# Shaping a nanobody against a PTS IIB component

The starting design is a 124-residue nanobody with no reliably predicted position on its target, the lactose/cellobiose-specific IIB component of a sugar phosphotransferase system (PTS). All structures and outcomes here are computed, and none has been confirmed by experiment.

Target sequence: MAKTTIMLACAAGMSTSLLVTKMQAAADEKGLDTEIFAVPAPEVDDILSEKKVDVLLLGPQVRYLLDQFTEKLAQKNIPVGVIPMVDYGMMNGSKVLALAEELIGG

Starting nanobody: DVQLVESGGGLVQPGGSLRLSCAASGRTSSLYTMGWFRQAPGKEREFIGAILLRGGVTYYAVSEKGRFTISRDNSKNTLYLQMNSLRPEDTAVYYCAANVPPIISRSAAYYDYWGQGTLVTVSS

Backbone model:
């Protein structure tokens, strides 16, 4: 069974867990087989060495890492995007999930 | 609230195997992440690996890959750590840890719930 895996990179002290929970709820409502989780930004490379991930979403506070991860993950065909500040601030799980789906599907 | 109780520690010969268990009780439906740490005498607590409970995603410390396996009972109340090819350097107190947010991290600071620990001694 093909499972879509979405990883979020967060800054320390951010309240990313609620956004992930709302993204998961949106995926469940759509019947998507999706795993969604967050890691602290300094640990992203370690997690990617152990886990296949279909898309990486950067929290707005770590958007400065976009070029670095886009270049690195292009070698693995993993798209990278930045969560818009408005969607992050409103905890709009549906829109952030849609961003992930768009990045995966092209 | 959540309580974690480790068991299965003991004395084992080098090259041997041991399976640790972590029984979770209380409000376990709120947990999203569980993991294993260890602490050898005089050292800092060391991450072994973690599992995301919803989908079974696992992550291991690079140094432990291939020897240690994290698994979970289908009942979802017990986490296991299978340790193979044990060495004297694996002697430590092993801790089960858990967290509510779906965050995987090698830092102990991201885990709110901890067991008492179970001692594993690898010696002939």
């Amino acid at each position: 069974m093909a499972k879509t895996t979405i990883m979020l990179a967060c800054a320390a002290g951010m309240s990313t867990s609620l956004l992930v929970t709302k993204m998961q709820a949106a995926a469940d409502e759509k019947g998507l087989d999706t795993e969604i989780f967050a890691v602290p930004a300094p640990e992203v490379d370690d997690i990617l060495s152990e886990k296949k991930v279909d898309v990486l979403l950067l929290g707005p506070q770590v958007r400065y890492l976009l070029d670095q991860f886009t270049e690195k993950l292009a070698q693995k065909n993993i798209p990278v995007g930045v969560i818009p500040m408005v969607d992050y601030g409103m905890m709009n799980g549906s829109k952030v999930l849609a961003l992930a789906e768009e990045l995966i599907g092209g | 609230d959540v309580q974690l109780v480790e068991s299965g520690g003991g004395l084992v010969q080098p090259g041997g195997s041991l399976r640790l268990s972590c029984a979770a009780s209380g409000r376990t439906s709120s947990l999203y992440t569980m993991g294993w740490f260890r602490q050898a005498p005089g050292k800092e607590r060391e991450f072994i690996g973690a599992i995301l409970l919803r989908g079974g995603v696992t992550y291991y410390a690079v140094s432990e890959k291939g020897r240690f396996t994290i698994s979970r009972d289908n009942s979802k109340n017990t986490l296991y750590l299978q340790m193979n090819s044990l060495r004297p350097e694996d002697t430590a107190v092993y801790y089960c840890a858990a967290n509510v947010p779906p965050i995987i991290s090698r830092s102990a600071a991201y885990y709110d719930y901890w067991g008492q620990g179970t001692l594993v001694t690898v010696s002939s």

Numbering runs sequentially along each chain, without an antibody scheme, and residues belong to the nanobody unless marked as the target's. Each variant is built on the best design so far and compared with it, and its replacements carry forward only if it ranks better.

## The nanobody's CDR2 and CDR3 loops

The first variant combines Val57 to His in CDR2 with Ser105 to Tyr in CDR3. Without a settled starting pose, neither old residue has known partners. The variant ranks worse, and its own placement is too uncertain to show why.

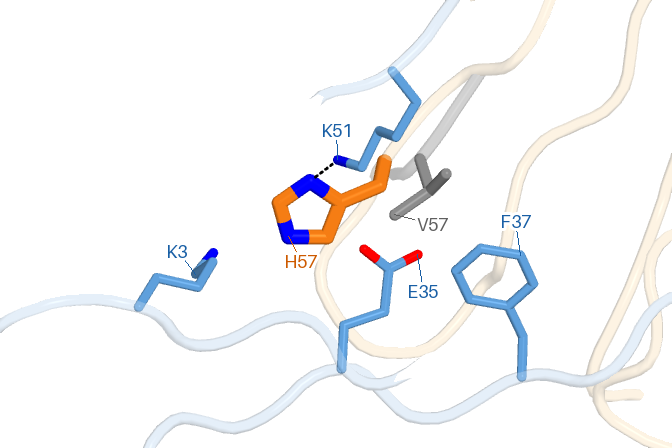
Val57 to His, with the old side chain gray, the new one orange, and target Lys3, Glu35, Phe37 and Lys51 blue. Only one of the repeated predictions is pictured each time, with dashes for its possible hydrogen bonds; the text counts only contacts that most of the models share.

Next come Arg54 to Asn in CDR2 and Ile104 to Trp in CDR3, removing a positive charge and enlarging a hydrophobic side chain. This pair also ranks worse, with no dependable contacts to interpret.

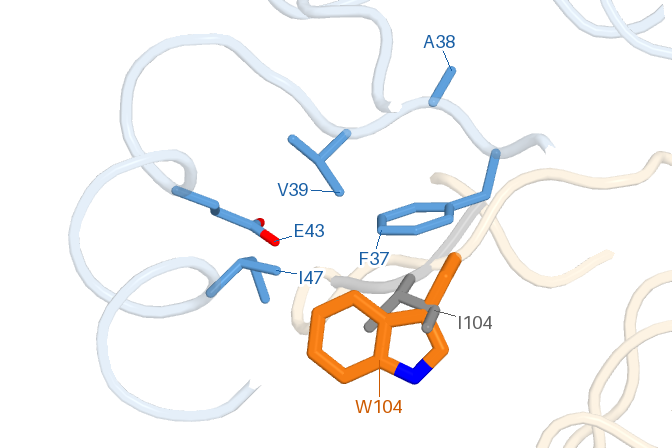
Ile104 to Trp, with target Phe37, Ala38, Val39, Glu43 and Ile47.

Arg106 to Asn exchanges a long, charged CDR3 side chain for a short, neutral one. The result ranks worse. Arginine's charge or reach may be useful here, though the pose remains unresolved.

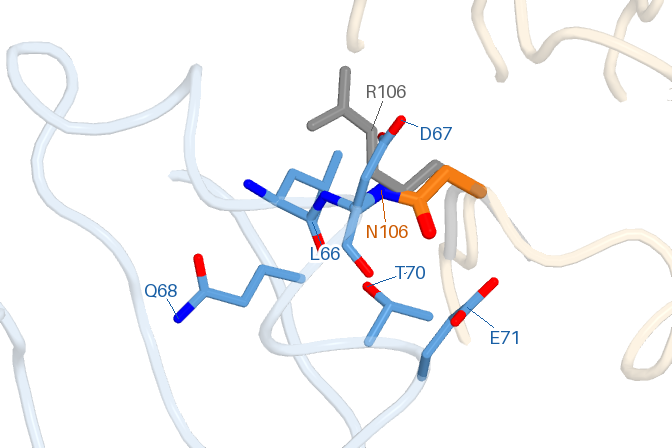
Arg106 to Asn, with the old binder laid onto the new pose near target Leu66, Asp67, Gln68, Thr70 and Glu71.

Three neighbours in CDR3 then change together: Ser105 to Tyr, Arg106 to Tyr and Ser107 to Lys. The bulkier loop ranks worse. No trustworthy pose emerges, and the three effects cannot be separated.

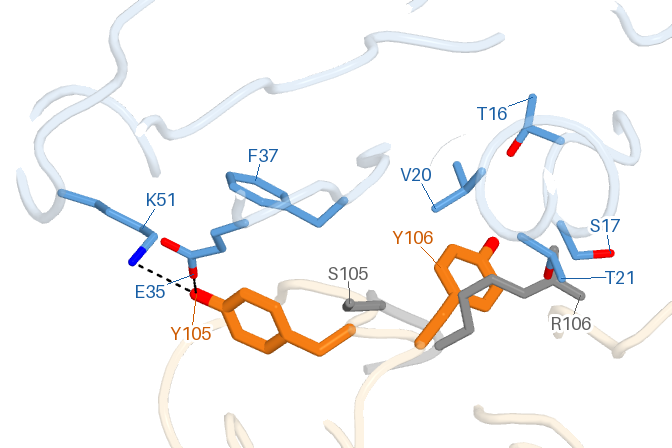
Arg106 to Tyr and Ser105 to Tyr, with the old binder laid onto the new pose near target Ser17, Val20, Glu35 and Phe37.

Tyr59 to Arg and Tyr110 to Met take one aromatic ring from each loop. Against the start, this variant ranks worse, and its uncertain placement offers no explanation.

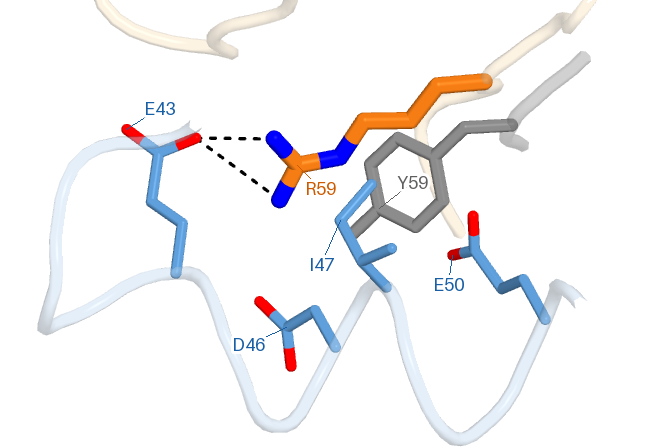
Tyr59 to Arg, with target Glu43, Asp46, Ile47 and Glu50.

Ile104 to Leu moves a side-chain branch, while Ser105 to Gly removes the adjacent side chain. Together they rank worse, and the nanobody still has no settled position.

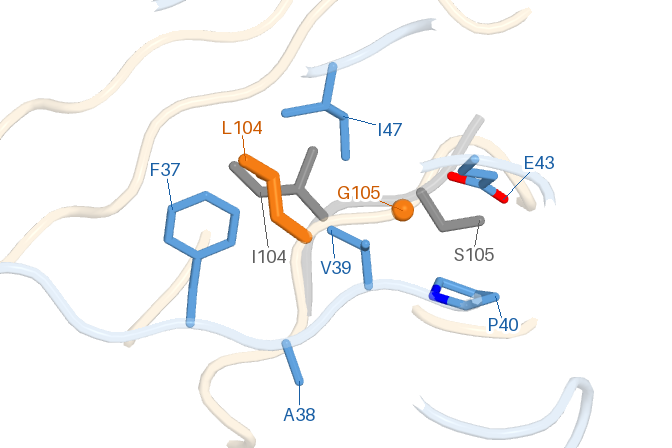
Ile104 to Leu and Ser105 to Gly, with target Phe37, Ala38, Pro40, Glu43 and Ile47.

Gly56 to Tyr adds a large ring to CDR2. The variant ranks about the same, with its pose still in doubt, so the start remains the best design so far.

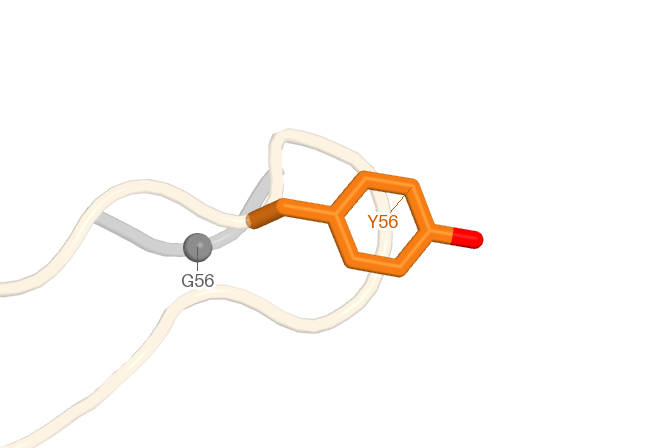
Gly56 to Tyr, with no target residue close enough to be drawn.

Ile104 to Leu now comes alone, leaving Ser105 in place. It ranks better and is carried forward. The nanobody takes a defined pose in which Leu104 rests against target Phe37 and Ile47, and its backbone hydrogen-bonds to that of target Ala38, in a strand. Leucine branches farther from the backbone than isoleucine, which may let it fit this hydrophobic patch more closely.

Since the same replacement ranks worse when paired with Gly105, glycine appears to be the liability in that earlier pair, perhaps because it loosens the loop.

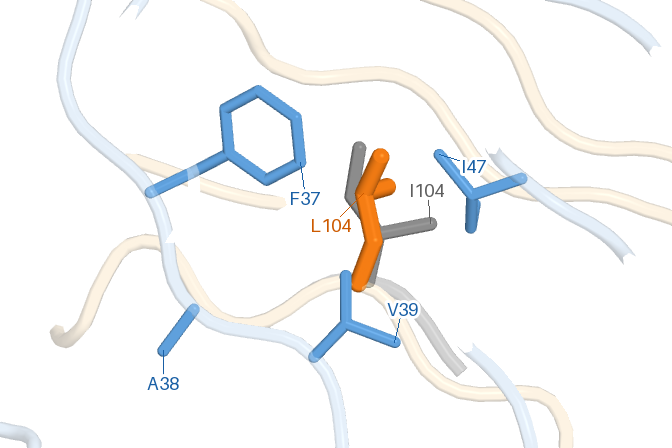
Ile104 to Leu, with target Phe37, Ala38, Val39 and Ile47.

## Along the target's strand

Val57 to Ser alters a hydrophobic CDR2 residue that lies against the charged target residues Glu35 and Lys51. The variant ranks better and becomes the best design so far. Ser57 hydrogen-bonds to both, so a small hydroxyl group probably suits this polar spot better than valine's methyl groups.

Other contacts shift too. Tyr59 and framework Val62 settle against target Glu50, and Leu104 reaches target Lys51. Hydrogen bonds from the Gly55 backbone to target Glu35 and from Tyr59 to target Glu43 disappear, as does the packing of Pro101 against target Ser17.

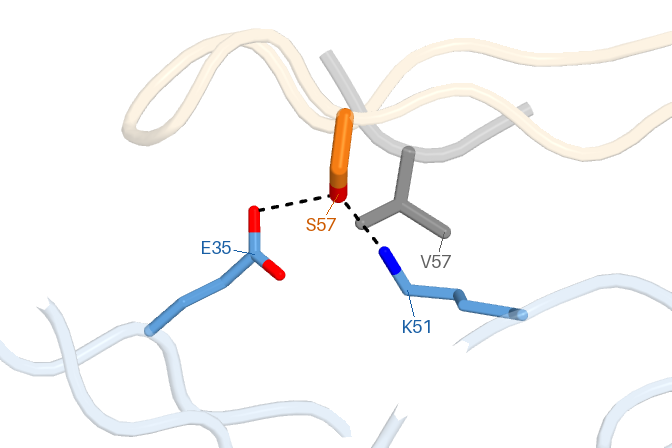
Val57 to Ser, with target Glu35 and Lys51.

The next variant combines Thr58 to Trp, Leu104 to Ile and Tyr110 to Met. Thr58 only grazes target Lys51, Leu104 fills the patch around target Phe37, and Tyr110 leans on target Pro40. The combination ranks worse.

Ile104 keeps the backbone bond but loses the side-chain packing. Met110 merely brushes target Gly13, Met14 and Pro40, and Trp58 skims target Glu50 and Lys51. Poorer packing at positions 104 and 110 plausibly outweighs the new contacts of Pro101 with target Ser17 and Pro102 with target Phe37.

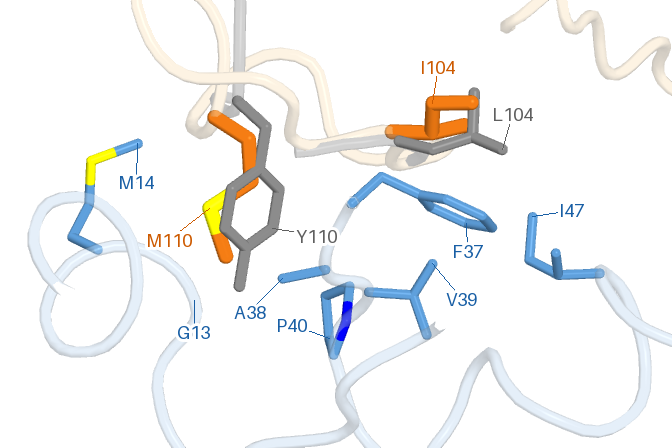
Leu104 to Ile and Tyr110 to Met, with target Gly13, Met14, Phe37, Ala38, Pro40 and Ile47.

## The target helix beside the strand

Arg54 to Leu and Gly55 to Asn change the tip of CDR2. Arg54 lies along target Gln24 and forms a salt bridge with target Asp28, while the Gly55 backbone hydrogen-bonds to target Lys3. This variant ranks far worse.

Leu54 makes only glancing contact with target Val20, Thr21 and Gln24, and Leu52 loses its packing against target Glu35. Asn55 does hydrogen-bond to target Gln24 and the backbone of target Ile36. The missing salt bridge is a likely cost, although either replacement could contribute.

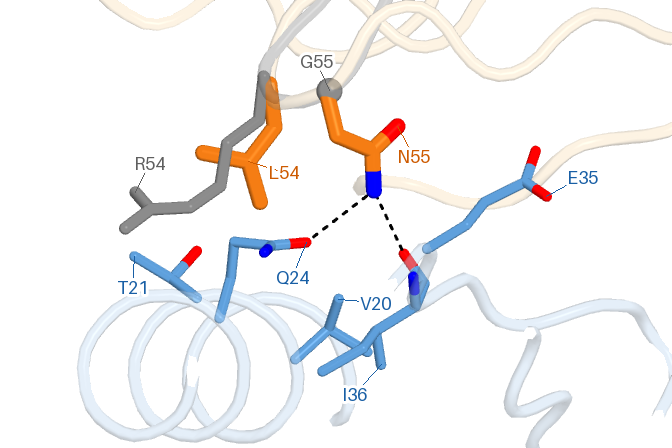
Arg54 to Leu and Gly55 to Asn, with the old binder laid onto the new pose near target Val20, Thr21, Gln24, Glu35 and Ile36.

In CDR3, Pro102 to Met comes with Leu104 to Ala and Ser107 to Tyr. Pro102 sits against target Ser17 and Val20 and, like Leu104, pairs with the backbone of target Ala38. Ser107 just reaches target Glu43. The design ranks far worse, and its pose becomes uncertain. Losing both proline's rigidity and leucine's hydrophobic bulk may undo the pairing with the strand, though Tyr107 could also interfere.

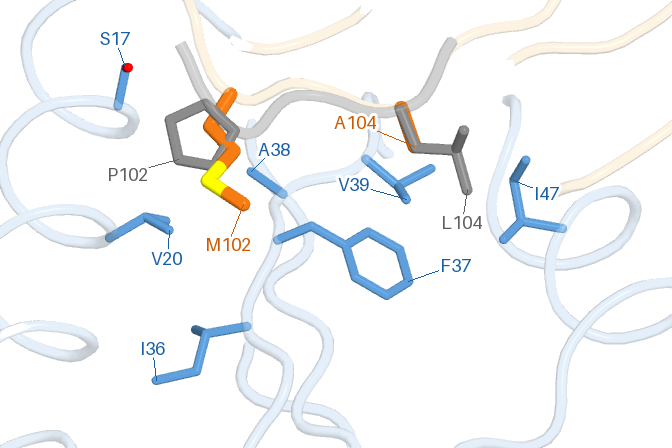
Leu104 to Ala and Pro102 to Met, with target Ser17, Val20, Phe37, Ala38 and Ile47.

Tyr32 to Trp in CDR1 accompanies Pro101 to Gly and Tyr110 to Trp in CDR3. Beforehand, Tyr32 has faint contact with target Gln24, Pro101 grazes target Ser17, and Tyr110 rests on target Pro40. The trio ranks better, and all three replacements are kept.

Trp32 now presses against target Thr21, Trp110 maintains the contact with target Pro40, and Gly101 stays marginal. The larger rings may cover more of the target's surface, but no single replacement can take the credit.

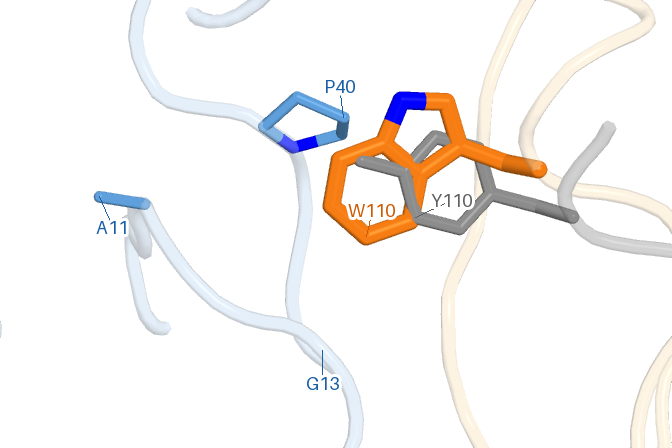
Tyr110 to Trp, with target Ala11, Gly13 and Pro40.

## The charged rim of the site

Ser57 to Gln lengthens the side chain that hydrogen-bonds to target Glu35 and Lys51. With this one replacement, the design ranks far worse. Gln57 lies against target Glu35 but makes neither bond. Polarity alone seems insufficient, and glutamine is probably too long to place its amide where serine puts its hydroxyl.

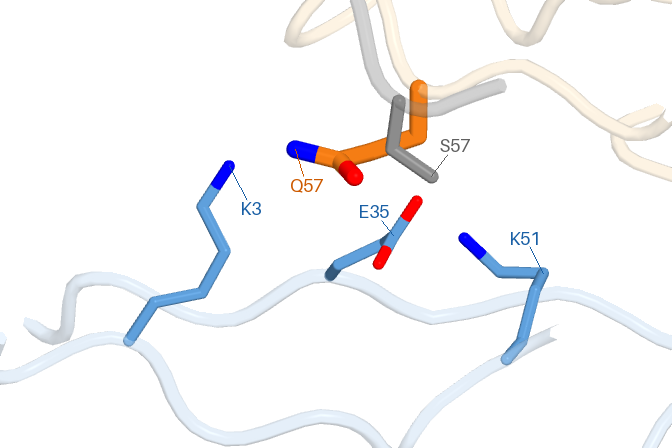
Ser57 to Gln, with target Lys3, Glu35 and Lys51.

Gly55 to Ser and Ser105 to Ala add a hydroxyl to one loop and remove one from the other. At this stage Gly55 only brushes target Lys3, while Ser105 rests on target Pro40 and hydrogen-bonds to target Glu43. The pair ranks better and is carried forward.

Ser55 nestles against target Glu35 and hydrogen-bonds to it. Ala105 still meets target Pro40, and although it makes no bond to target Glu43, the Ser107 backbone now does. The likely gain is an added CDR2 contact at little cost to CDR3, but neither replacement is tested alone.

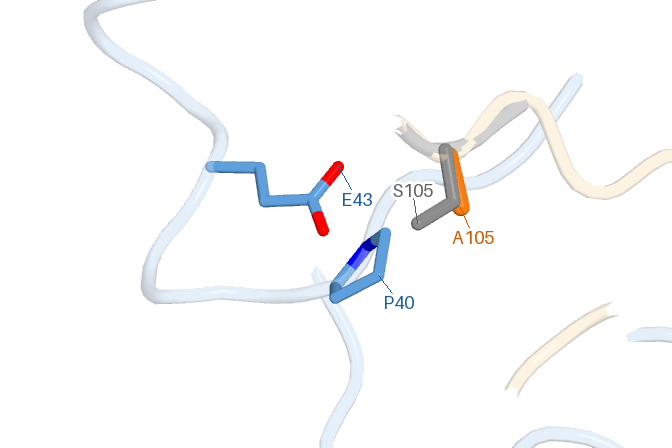
Ser105 to Ala, with target Pro40 and Glu43.

Trp32 to Asn, Arg54 to Ser and Ser57 to Asn are made together. Trp32 lies on target Thr21, Arg54 engages target Gln24 and Asp28, and Ser57 links target Glu35 and Lys51. Compared with the best design so far, this ranks far worse.

Asn32 and Ser54 make no lasting contact, Asn57 bonds only to target Glu35, and Tyr59 loses a hydrogen bond to the backbone of target Asp46. The side chains at 32 and 54 are probably too short to reach the helix, though each replacement's share of the loss is unknown.

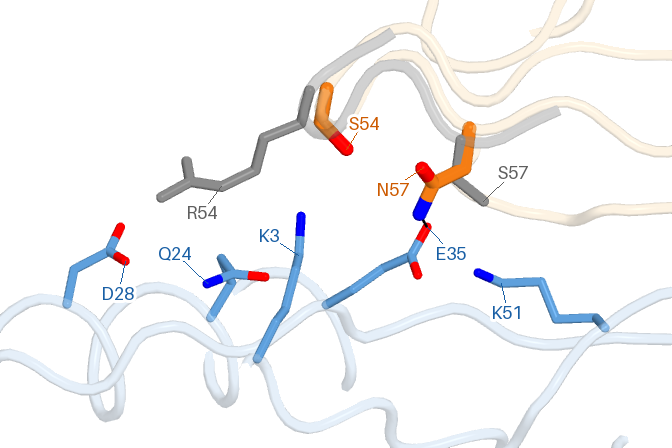
Ser57 to Asn and Arg54 to Ser, with target Lys3, Gln24, Asp28, Glu35 and Lys51.

## The whole interface

The best design overall carries Tyr32 to Trp, Gly55 to Ser, Val57 to Ser, Pro101 to Gly, Ile104 to Leu, Ser105 to Ala and Tyr110 to Trp. It ranks far better than the start, and its interface is predicted with confidence.

Final nanobody: DVQLVESGGGLVQPGGSLRLSCAASGRTSSLWTMGWFRQAPGKEREFIGAILLRSGSTYYAVSEKGRFTISRDNSKNTLYLQMNSLRPEDTAVYYCAANVGPILARSAAWYDYWGQGTLVTVSS

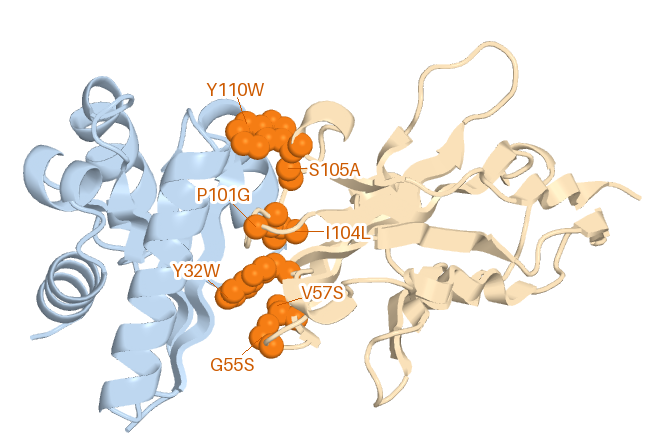
The final complex, with the target pale blue, the nanobody pale orange, and side chains that differ from the start as orange spheres.

The predictions favor a CDR3 whose backbone pairs with target Ala38 through Pro102 and Leu104, with the leucine side chain against target Phe37, Ile47 and Lys51. In CDR2 they favor a short polar side chain at 57, where serine bonds to both target Glu35 and Lys51. Leu104 and Ser57 have the clearest support, since each ranks better as a single replacement.

Grouped replacements suggest large aromatic rings at 32 and 110, against target Thr21 and Pro40 respectively, and a long positive side chain at 54 for target Asp28. They also point to serine at 55 for target Glu35 and alanine at 105 beside target Pro40. In the final model, Leu52 covers target Glu35 and Phe37, while Tyr59, Val62, Arg106 and Ser107 line the target's acidic helix and framework Lys65 forms a salt bridge with target Glu50.

For predicted binding, the choices to avoid are isoleucine at 104, valine or glutamine at 57, and glycine at 105. Shortening the side chains at 32, 54, 104 or 106 also looks unfavorable, although only at 106 is that tested alone.